# Antibody Fv design against 2-oxoglutarate ferredoxin oxidoreductase subunit delta

Target, bacterial 2-oxoglutarate ferredoxin oxidoreductase subunit delta: MPKAVVLEKYCKSCRLCVDICPQKIMDISTRSNEKGYFVAACIDQEKCTGCTLCATVCPDVAIEVYK

Starting Fv, numbered sequentially along VH and along VL: VH: QVQLVQSGAEVKKPGSSVKVSCKASGGSLRKYSISWVRQAPGQGLEWMGWIIPIAGFANYAQKFQGRVIITADESSNTAYMELNSLKSEDTAVYYCAKRITPEDVDEDYFGGIPGLIWGQGTMVTVSS VL: DIVLTQTPLSLPVSLGDQASISCRSSQSLVHSNGRTMLHWYLQKPGQSPKLLIYKVSNRLSGVPDRFSGSGSGTDFTLKISRVEAEDLGVYFCSQEYPGPNITFGAGTKLELK

This is the structural model for those sequences.
Amino acid sequence: MPKAVVLEKYCKSCRLCVDICPQKIMDISTRSNEKGYFVAACIDQEKCTGCTLCATVCPDVAIEVYK
Amino acid sequence: QVQLVQSGAEVKKPGSSVKVSCKASGGSLRKYSISWVRQAPGQGLEWMGWIIPIAGFANYAQKFQGRVIITADESSNTAYMELNSLKSEDTAVYYCAKRITPEDVDEDYFGGIPGLIWGQGTMVTVSS
Amino acid sequence: DIVLTQTPLSLPVSLGDQASISCRSSQSLVHSNGRTMLHWYLQKPGQSPKLLIYKVSNRLSGVPDRFSGSGSGTDFTLKISRVEAEDLGVYFCSQEYPGPNITFGAGTKLELK
């Protein structure tokens, strides 16, 4: 099953992954990392298609997509 | 803080095209999603589409599909919106707007703020 | 697209009045995870829109506490406890989730009687 995982320590809350997701299943969570950024997360893994667009757009290389 | 500065007002004839520019300062355009929104005189706001320059991805509202082209030039840090086959009902103020990012907030609060930061707008008048 | 219906479209007030603006959506804005991406913008005369309230009730830094947002599901309200001259302009609600496009209400013009 596809899923998108955010490596929380690298995320800087830019919301690009939220904007690009065709399924609209990425959002900024309520968790912050040690640098004080609220981190992105996939909020409905069942709808993830594994398209990798979120990982592609992340300027901080914070997202991994698994099949 | 990032600012969006748009090109000046234009007067166009029906059937022509217009290309409005939106230059970012204080940040790298490549890192943003850039929307275009228009407002006819005395009317509400109408989202036209967006571009995500780092992905080379543009998407358009159905109403504008086929008439609008949204592009970005990273070397000039500028986004563009081109609207073709202009009609009088295209007379409007055209805004570019970027997604709010953490560098736009001058507080201890980091991230998690949805919404848009808007340019000053560009008046496009279409008349014969 | 999700339609946002604002009422009233024009709201004449005296300074110091309480003002209340409604925004209703054509469908629930609550995502399956409980999130609601309903925002409020103010466009002052001759200016571009500026964000006031995000995610229903959160004031952007620098927005006075006389502004408050509330609501859930399809019904949302922006209130101004005591209108000041700087509050005059057109208020727009906006949604960006779950719909495919960003959409806006038609606006509510807050103006002096």

All structures and binding outcomes here were predicted by computation, and none came from an assay.

## CDR-H3 and CDR-L3

The first variant had alanine in place of VH Pro102, which rested against target Ser13 and Tyr37, and leucine in place of VH Gly111, which grazed target Ser13 and Phe38. The pair was expected to weaken binding relative to the starting design, which remained the baseline. No reliable binding geometry emerged. Proline and glycine both shape loop backbones, so either change may have distorted CDR-H3.

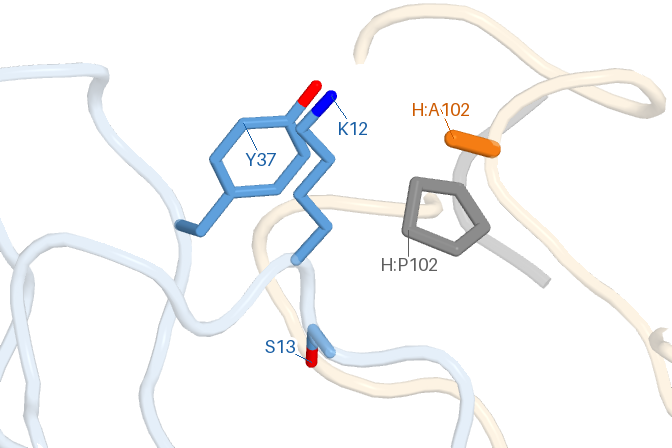
Alanine (orange) in place of VH Pro102 (gray), with target Lys12, Ser13 and Tyr37 (blue). Throughout, dashed lines are the polar contacts of just the one model drawn; the text counts only contacts that most of the models share.

Next came valine in place of VH Phe110 and alanine in place of VH Gly112. The phenylalanine lay against target Gly36 and Tyr37, while the glycine skimmed target Ser13 and Ile28. Carrying these changes, the Fv was predicted to be a weaker binder than the baseline. Its placement was uncertain, so contacts offered no explanation.

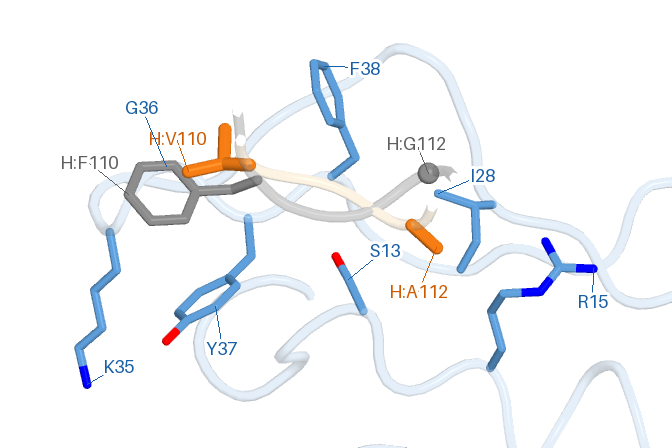
Valine in place of VH Phe110 and alanine in place of VH Gly112, with target Ser13, Ile28, Gly36 and Tyr37.

Another variant combined serine in place of VH Thr101, tryptophan in place of VH Ile113 and phenylalanine in place of VL Tyr97. On the target, the threonine contacted Cys14, the isoleucine just reached Arg15, and the tyrosine leaned on Lys24. The Fv bearing these changes was modelled as sticking worse than the baseline. It had no dependable pose. The bulky tryptophan may have crowded the loop, but its effect was not isolated.

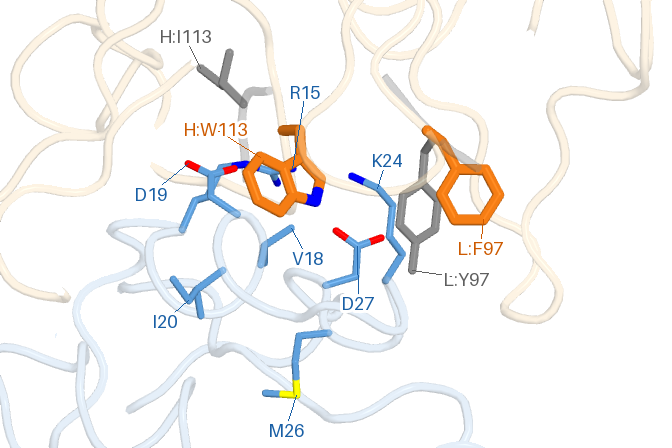
Tryptophan in place of VH Ile113 and phenylalanine in place of VL Tyr97, overlaid on the baseline pose with target Arg15, Asp19 and Lys24.

The Fv was then given valine in place of VH Pro102, the contact for target Ser13 and Tyr37, and leucine in place of VL Pro100, which brushed target Lys24. The computed result was impaired binding. The complex could not be modelled with confidence. Removing a proline from each loop possibly made them more flexible.

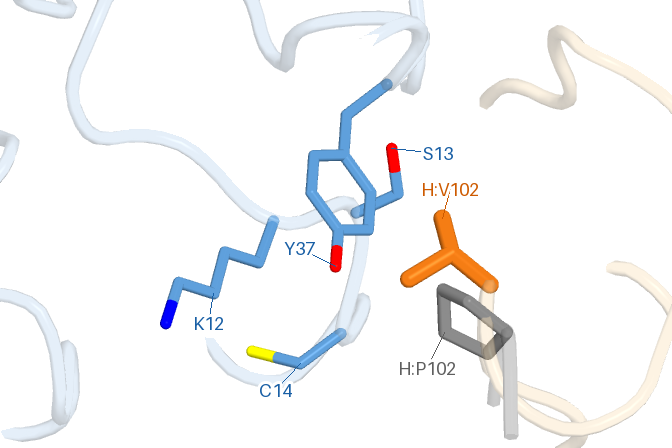
Valine in place of VH Pro102, overlaid on the baseline pose with target Ser13, Cys14 and Tyr37.

Tyrosine went in place of both VH Arg99 and VH Phe110. The arginine formed a salt bridge with target Asp19 and lay against target Arg15 despite their like charges, while the phenylalanine covered target Gly36 and Tyr37. These changes were expected to weaken binding. No trustworthy structure resulted, though losing the salt bridge was a plausible cost.

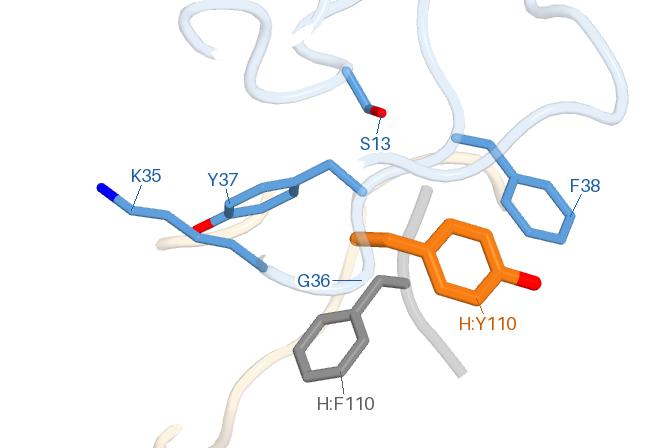
Tyrosine in place of VH Phe110, with target Gly36, Tyr37 and Phe38.

Aspartate in place of VH Phe110, beside target Gly36 and Tyr37, was paired with glutamine in place of VL Pro100, at the edge of target Lys24. Carrying both, the Fv was predicted to bind about as well as the baseline, which was kept. The aspartate settled against target Phe38, and the glutamine found no lasting partner. Elsewhere, some packing was lost, but VH Lys31 reached target Pro59 and VL Asn33 hydrogen-bonded to target Asp27. An aromatic ring at VH 110 thus seemed dispensable.

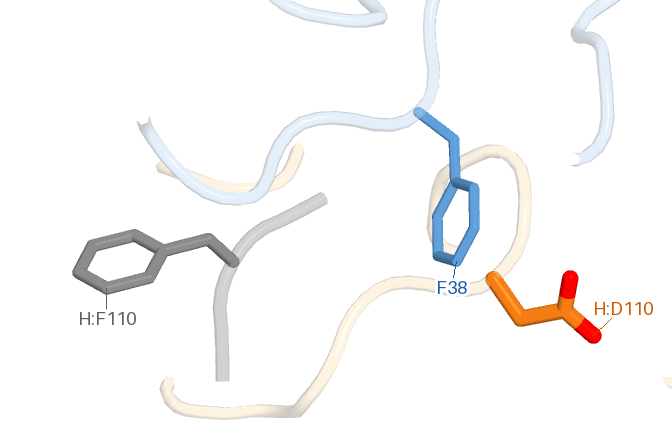
Aspartate in place of VH Phe110, with target Phe38 and the baseline overlaid on the variant's pose.

## CDR-L1 and the VH loops

Proline in place of VL Arg35 came with leucine in place of VL Pro100. The arginine made a salt bridge with target Asp27 and touched target Ile43, whereas VL Pro100 only skirted target Lys24. The Fv bearing this pair was modelled as holding the target less well than the baseline. Its pose was unresolved. Proline can neither pair with an acid nor donate a hydrogen bond, which may have contributed.

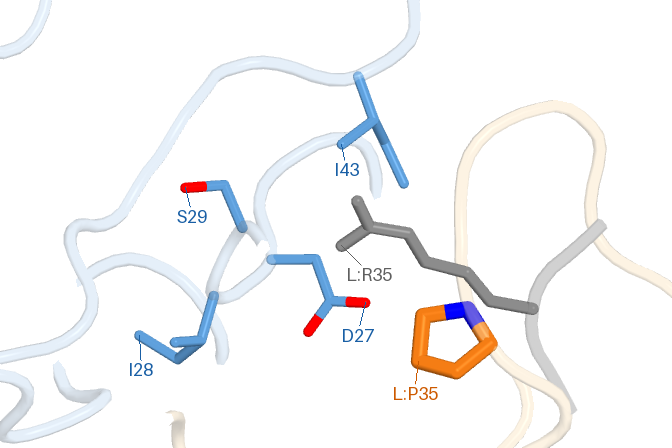
Proline in place of VL Arg35, overlaid on the baseline pose with target Asp27, Ile28 and Ile43.

The Fv next received phenylalanine in place of VH Tyr32, which grazed target Leu16, and arginine in place of VL His31, which rested on target Ile43. The computed result was enhanced binding, and this variant became the baseline. The phenylalanine stayed peripheral, but the arginine formed a salt bridge with target Asp27 and hydrogen bonds to the backbone of target Lys24 and Met26. VL Asn33 also bonded to target Asp27, and the VH Gly111 backbone to target Arg15. A long, positive side chain suits an acid flanked by backbone carbonyls, so the arginine was the likelier contributor, though it was not tried alone.

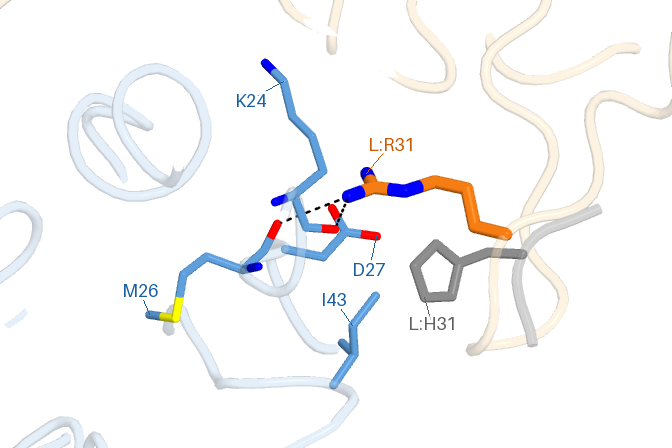
Arginine in place of VL His31, with target Lys24, Met26, Asp27 and Ile43.

The following variant had arginine in place of VH Lys31, lysine in place of VH Trp50 and valine in place of VH Ile100. The old residues made only glancing contact with the target: the lysine at Cys14 and Leu16, the tryptophan at Asp19 and Ile20, and the isoleucine at Arg15. The changes were expected to improve binding, and all were carried forward. VH Arg31 lay on target Pro59 and formed a salt bridge with target Asp60, VH Lys50 hydrogen-bonded to the backbone of target Asp19, and the valine remained marginal. VL Tyr97 also engaged target Val18 and Lys24. The added polar contacts probably helped, although no single change could be credited.

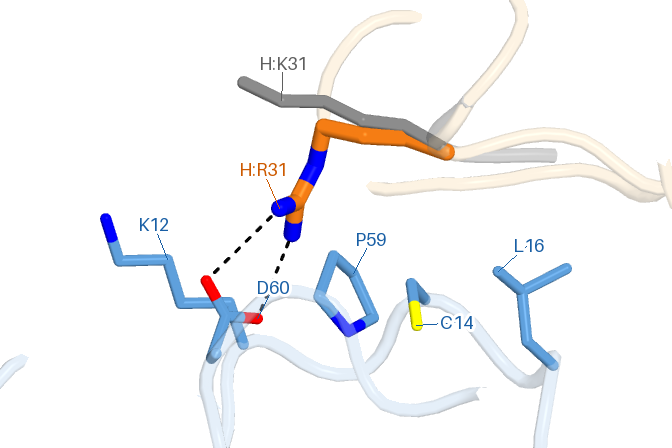
Arginine in place of VH Lys31, with target Cys14, Leu16, Pro59 and Asp60.

Glycine in place of VH Arg30, which skimmed target Leu16, accompanied leucine in place of VL Arg35, which paired with target Asp27 and hydrogen-bonded to the backbone of target Ile28. Carrying these, the Fv was predicted to be a weaker binder than the baseline. The glycine stayed at the fringe, and the leucine made no persistent contact. VL Arg31 and VL Tyr97 each lost a hydrogen bond to the target backbone. A nonpolar side chain at VL 35 was likely a poor match for this acidic patch.

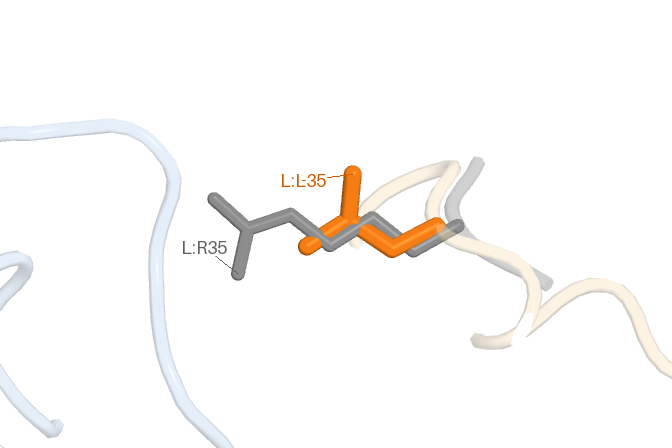
Leucine in place of VL Arg35, with the baseline overlaid on the variant's pose and no target residue near enough to draw.

Leucine in place of VH Phe110 was combined with asparagine in place of VL Arg35. The phenylalanine sat on target Gly36 and Tyr37 and shared a backbone hydrogen bond with target Phe38, while the arginine held target Asp27 and Ile28. The Fv bearing both changes was modelled as sticking better than the baseline, and replaced it. The leucine preserved the phenylalanine's contacts, and the neighbouring VH Gly111 backbone gained a hydrogen bond to target Ser13. The asparagine hydrogen-bonded to target Asp27 and VL Arg31 reached target Ile43, though VL Tyr97 let go of target Val18. A neutral hydrogen-bond donor apparently sufficed at VL 35, perhaps because VL Arg31 already supplied the charge.

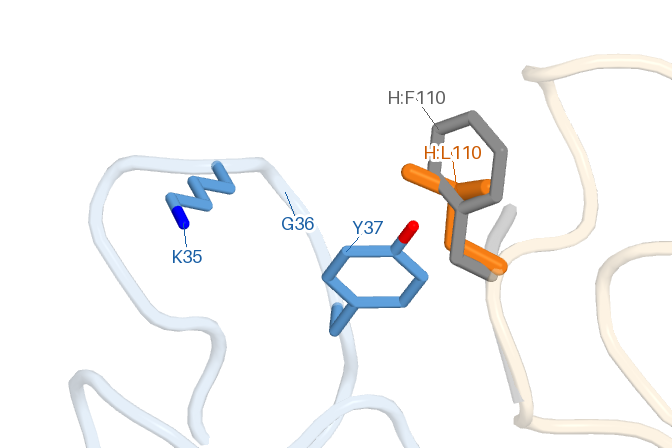
Leucine in place of VH Phe110, with target Lys35, Gly36 and Tyr37.

## Around target Ser13, Asp19 and Ile43

The Fv was changed by valine in place of VH Phe32, which brushed target Leu16, and serine in place of VH Pro102, which lay against target Ser13 and Tyr37. What followed in the prediction was impaired binding. The valine remained peripheral, the serine had no stable contact, and the hydrogen bond to target Ser13 shifted from VH Gly111 to VH Leu110. Together with the alanine and valine variants at VH 102, this suggested that proline's packing and stiffness mattered, although it was never replaced alone.

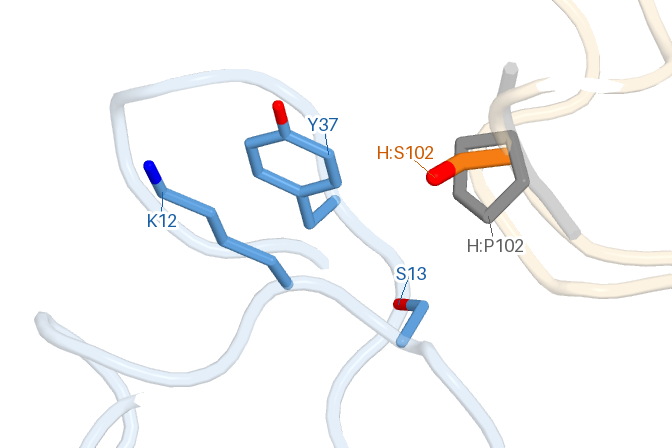
Serine in place of VH Pro102, with target Lys12, Ser13 and Tyr37.

Tryptophan in place of VH Lys50 and isoleucine in place of VH Val100 restored the starting residues, alongside asparagine in place of VL Ser32. The lysine and serine had bonded to the target backbone at Asp19 and Ile43 respectively, and the valine had grazed target Arg15. The changes were expected to leave binding about as it was, and were not kept. The tryptophan rested on target Asp19, the isoleucine stayed marginal, and the asparagine hydrogen-bonded to target Asp44. Contacts seemed to have been traded for others of similar worth.

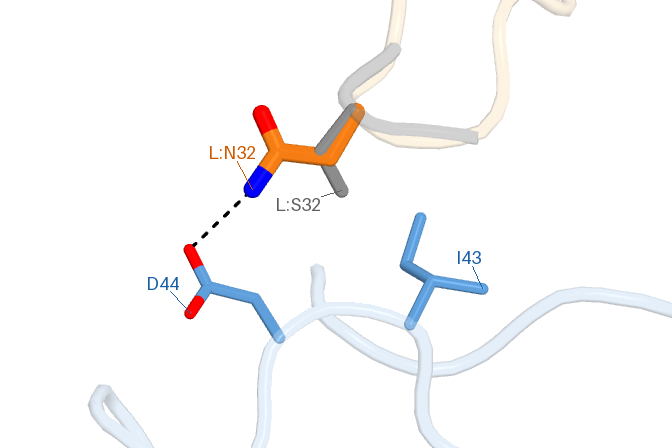
Asparagine in place of VL Ser32, with target Ile43 and Asp44.

Another variant had asparagine in place of VH Ser33, threonine in place of VH Ile52 and phenylalanine in place of VL Asn33. On the target, the serine hydrogen-bonded to Asp19, the isoleucine covered Asp19 and Ile20, and VL Asn33 bonded to Asp27 and touched Ile43. Carrying these changes, the Fv was predicted to bind more weakly than the baseline. VH Asn33 kept the bond to target Asp19, but the threonine only grazed target Val57. The phenylalanine spread across target Asp27 to Thr30 and Ile43, while VH Lys50 and VL Ser32 lost their bonds to the target backbone. The ring's broader contact apparently did not make up for the lost hydrogen bonds and isoleucine packing.

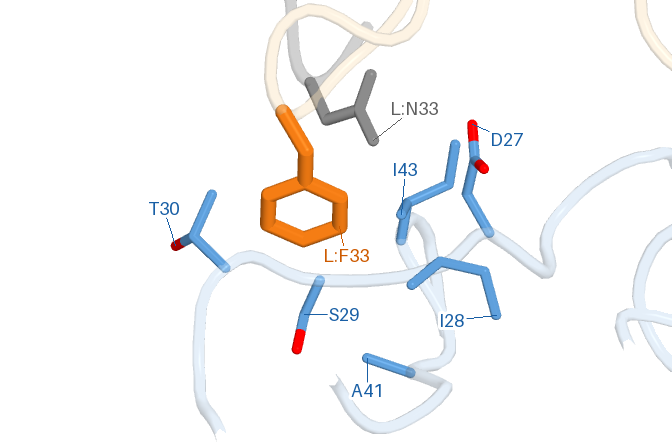
Phenylalanine in place of VL Asn33, with target Asp27 to Thr30 and Ile43, and the baseline overlaid on the variant's pose.

Tryptophan in place of VH Arg99 came with glutamate in place of both VL Gly99 and VL Pro100. The arginine paired with target Asp19 beside target Arg15, and the glycine backbone hydrogen-bonded to target Lys24, which the proline skimmed. The Fv bearing these changes was modelled as sticking far worse than the baseline. The tryptophan still contacted target Arg15 and hydrogen-bonded to target Asp19, but both glutamates scarcely reached target Lys24, and VH Gly111 lost its bond to target Ser13. New salt bridges joined VH Lys50 to target Asp19 and VL Glu96 to target Arg15, so the contacts did not fully explain the size of the drop. Making the Fv more negative near target acids may have played a part.

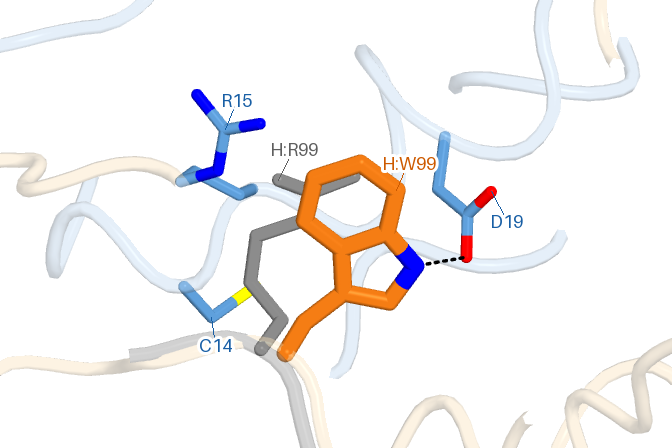
Tryptophan in place of VH Arg99, with target Cys14, Arg15 and Asp19.

## The whole interface

The best design overall was: VH: QVQLVQSGAEVKKPGSSVKVSCKASGGSLRRFSISWVRQAPGQGLEWMGKIIPIAGFANYAQKFQGRVIITADESSNTAYMELNSLKSEDTAVYYCAKRVTPEDVDEDYLGGIPGLIWGQGTMVTVSS VL: DIVLTQTPLSLPVSLGDQASISCRSSQSLVRSNGNTMLHWYLQKPGQSPKLLIYKVSNRLSGVPDRFSGSGSGTDFTLKISRVEAEDLGVYFCSQEYPGPNITFGAGTKLELK

It differed from the start by VH Arg31, Phe32, Lys50, Val100 and Leu110, and by VL Arg31 and Asn35. It was predicted to bind far better than the starting Fv, with moderate confidence in the modelled interface.

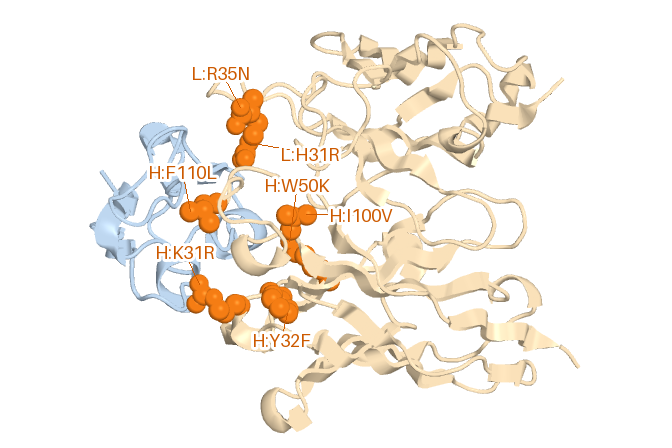
The final complex, with the target pale blue, the Fv pale orange and the side chains that differ from the start as orange spheres.

The predictions favored positive or hydrogen-bonding partners for the target's acids: VH Arg99 and VH Ser33 for Asp19, VH Arg31 for Asp60, and VL Arg31, Asn33 and Asn35 for Asp27. Around these they favored nonpolar packing, with VH Ile52 on target Ile20, VH Ile54 on target Val57 and Pro59, and VH Pro102 and VH Leu110 against target Tyr37. VH 110 did not need an aromatic ring, and VH 50, VH 100 and VL 32 appeared to tolerate alternatives.

They disfavored variants that put nonpolar residues at VL 33 or VL 35, replaced VH Ile52, Arg99 or Pro102, or added side chains at VH Gly111, VH Gly112 or VL Gly99. Because every variant combined changes, these preferences for individual positions remained inferences.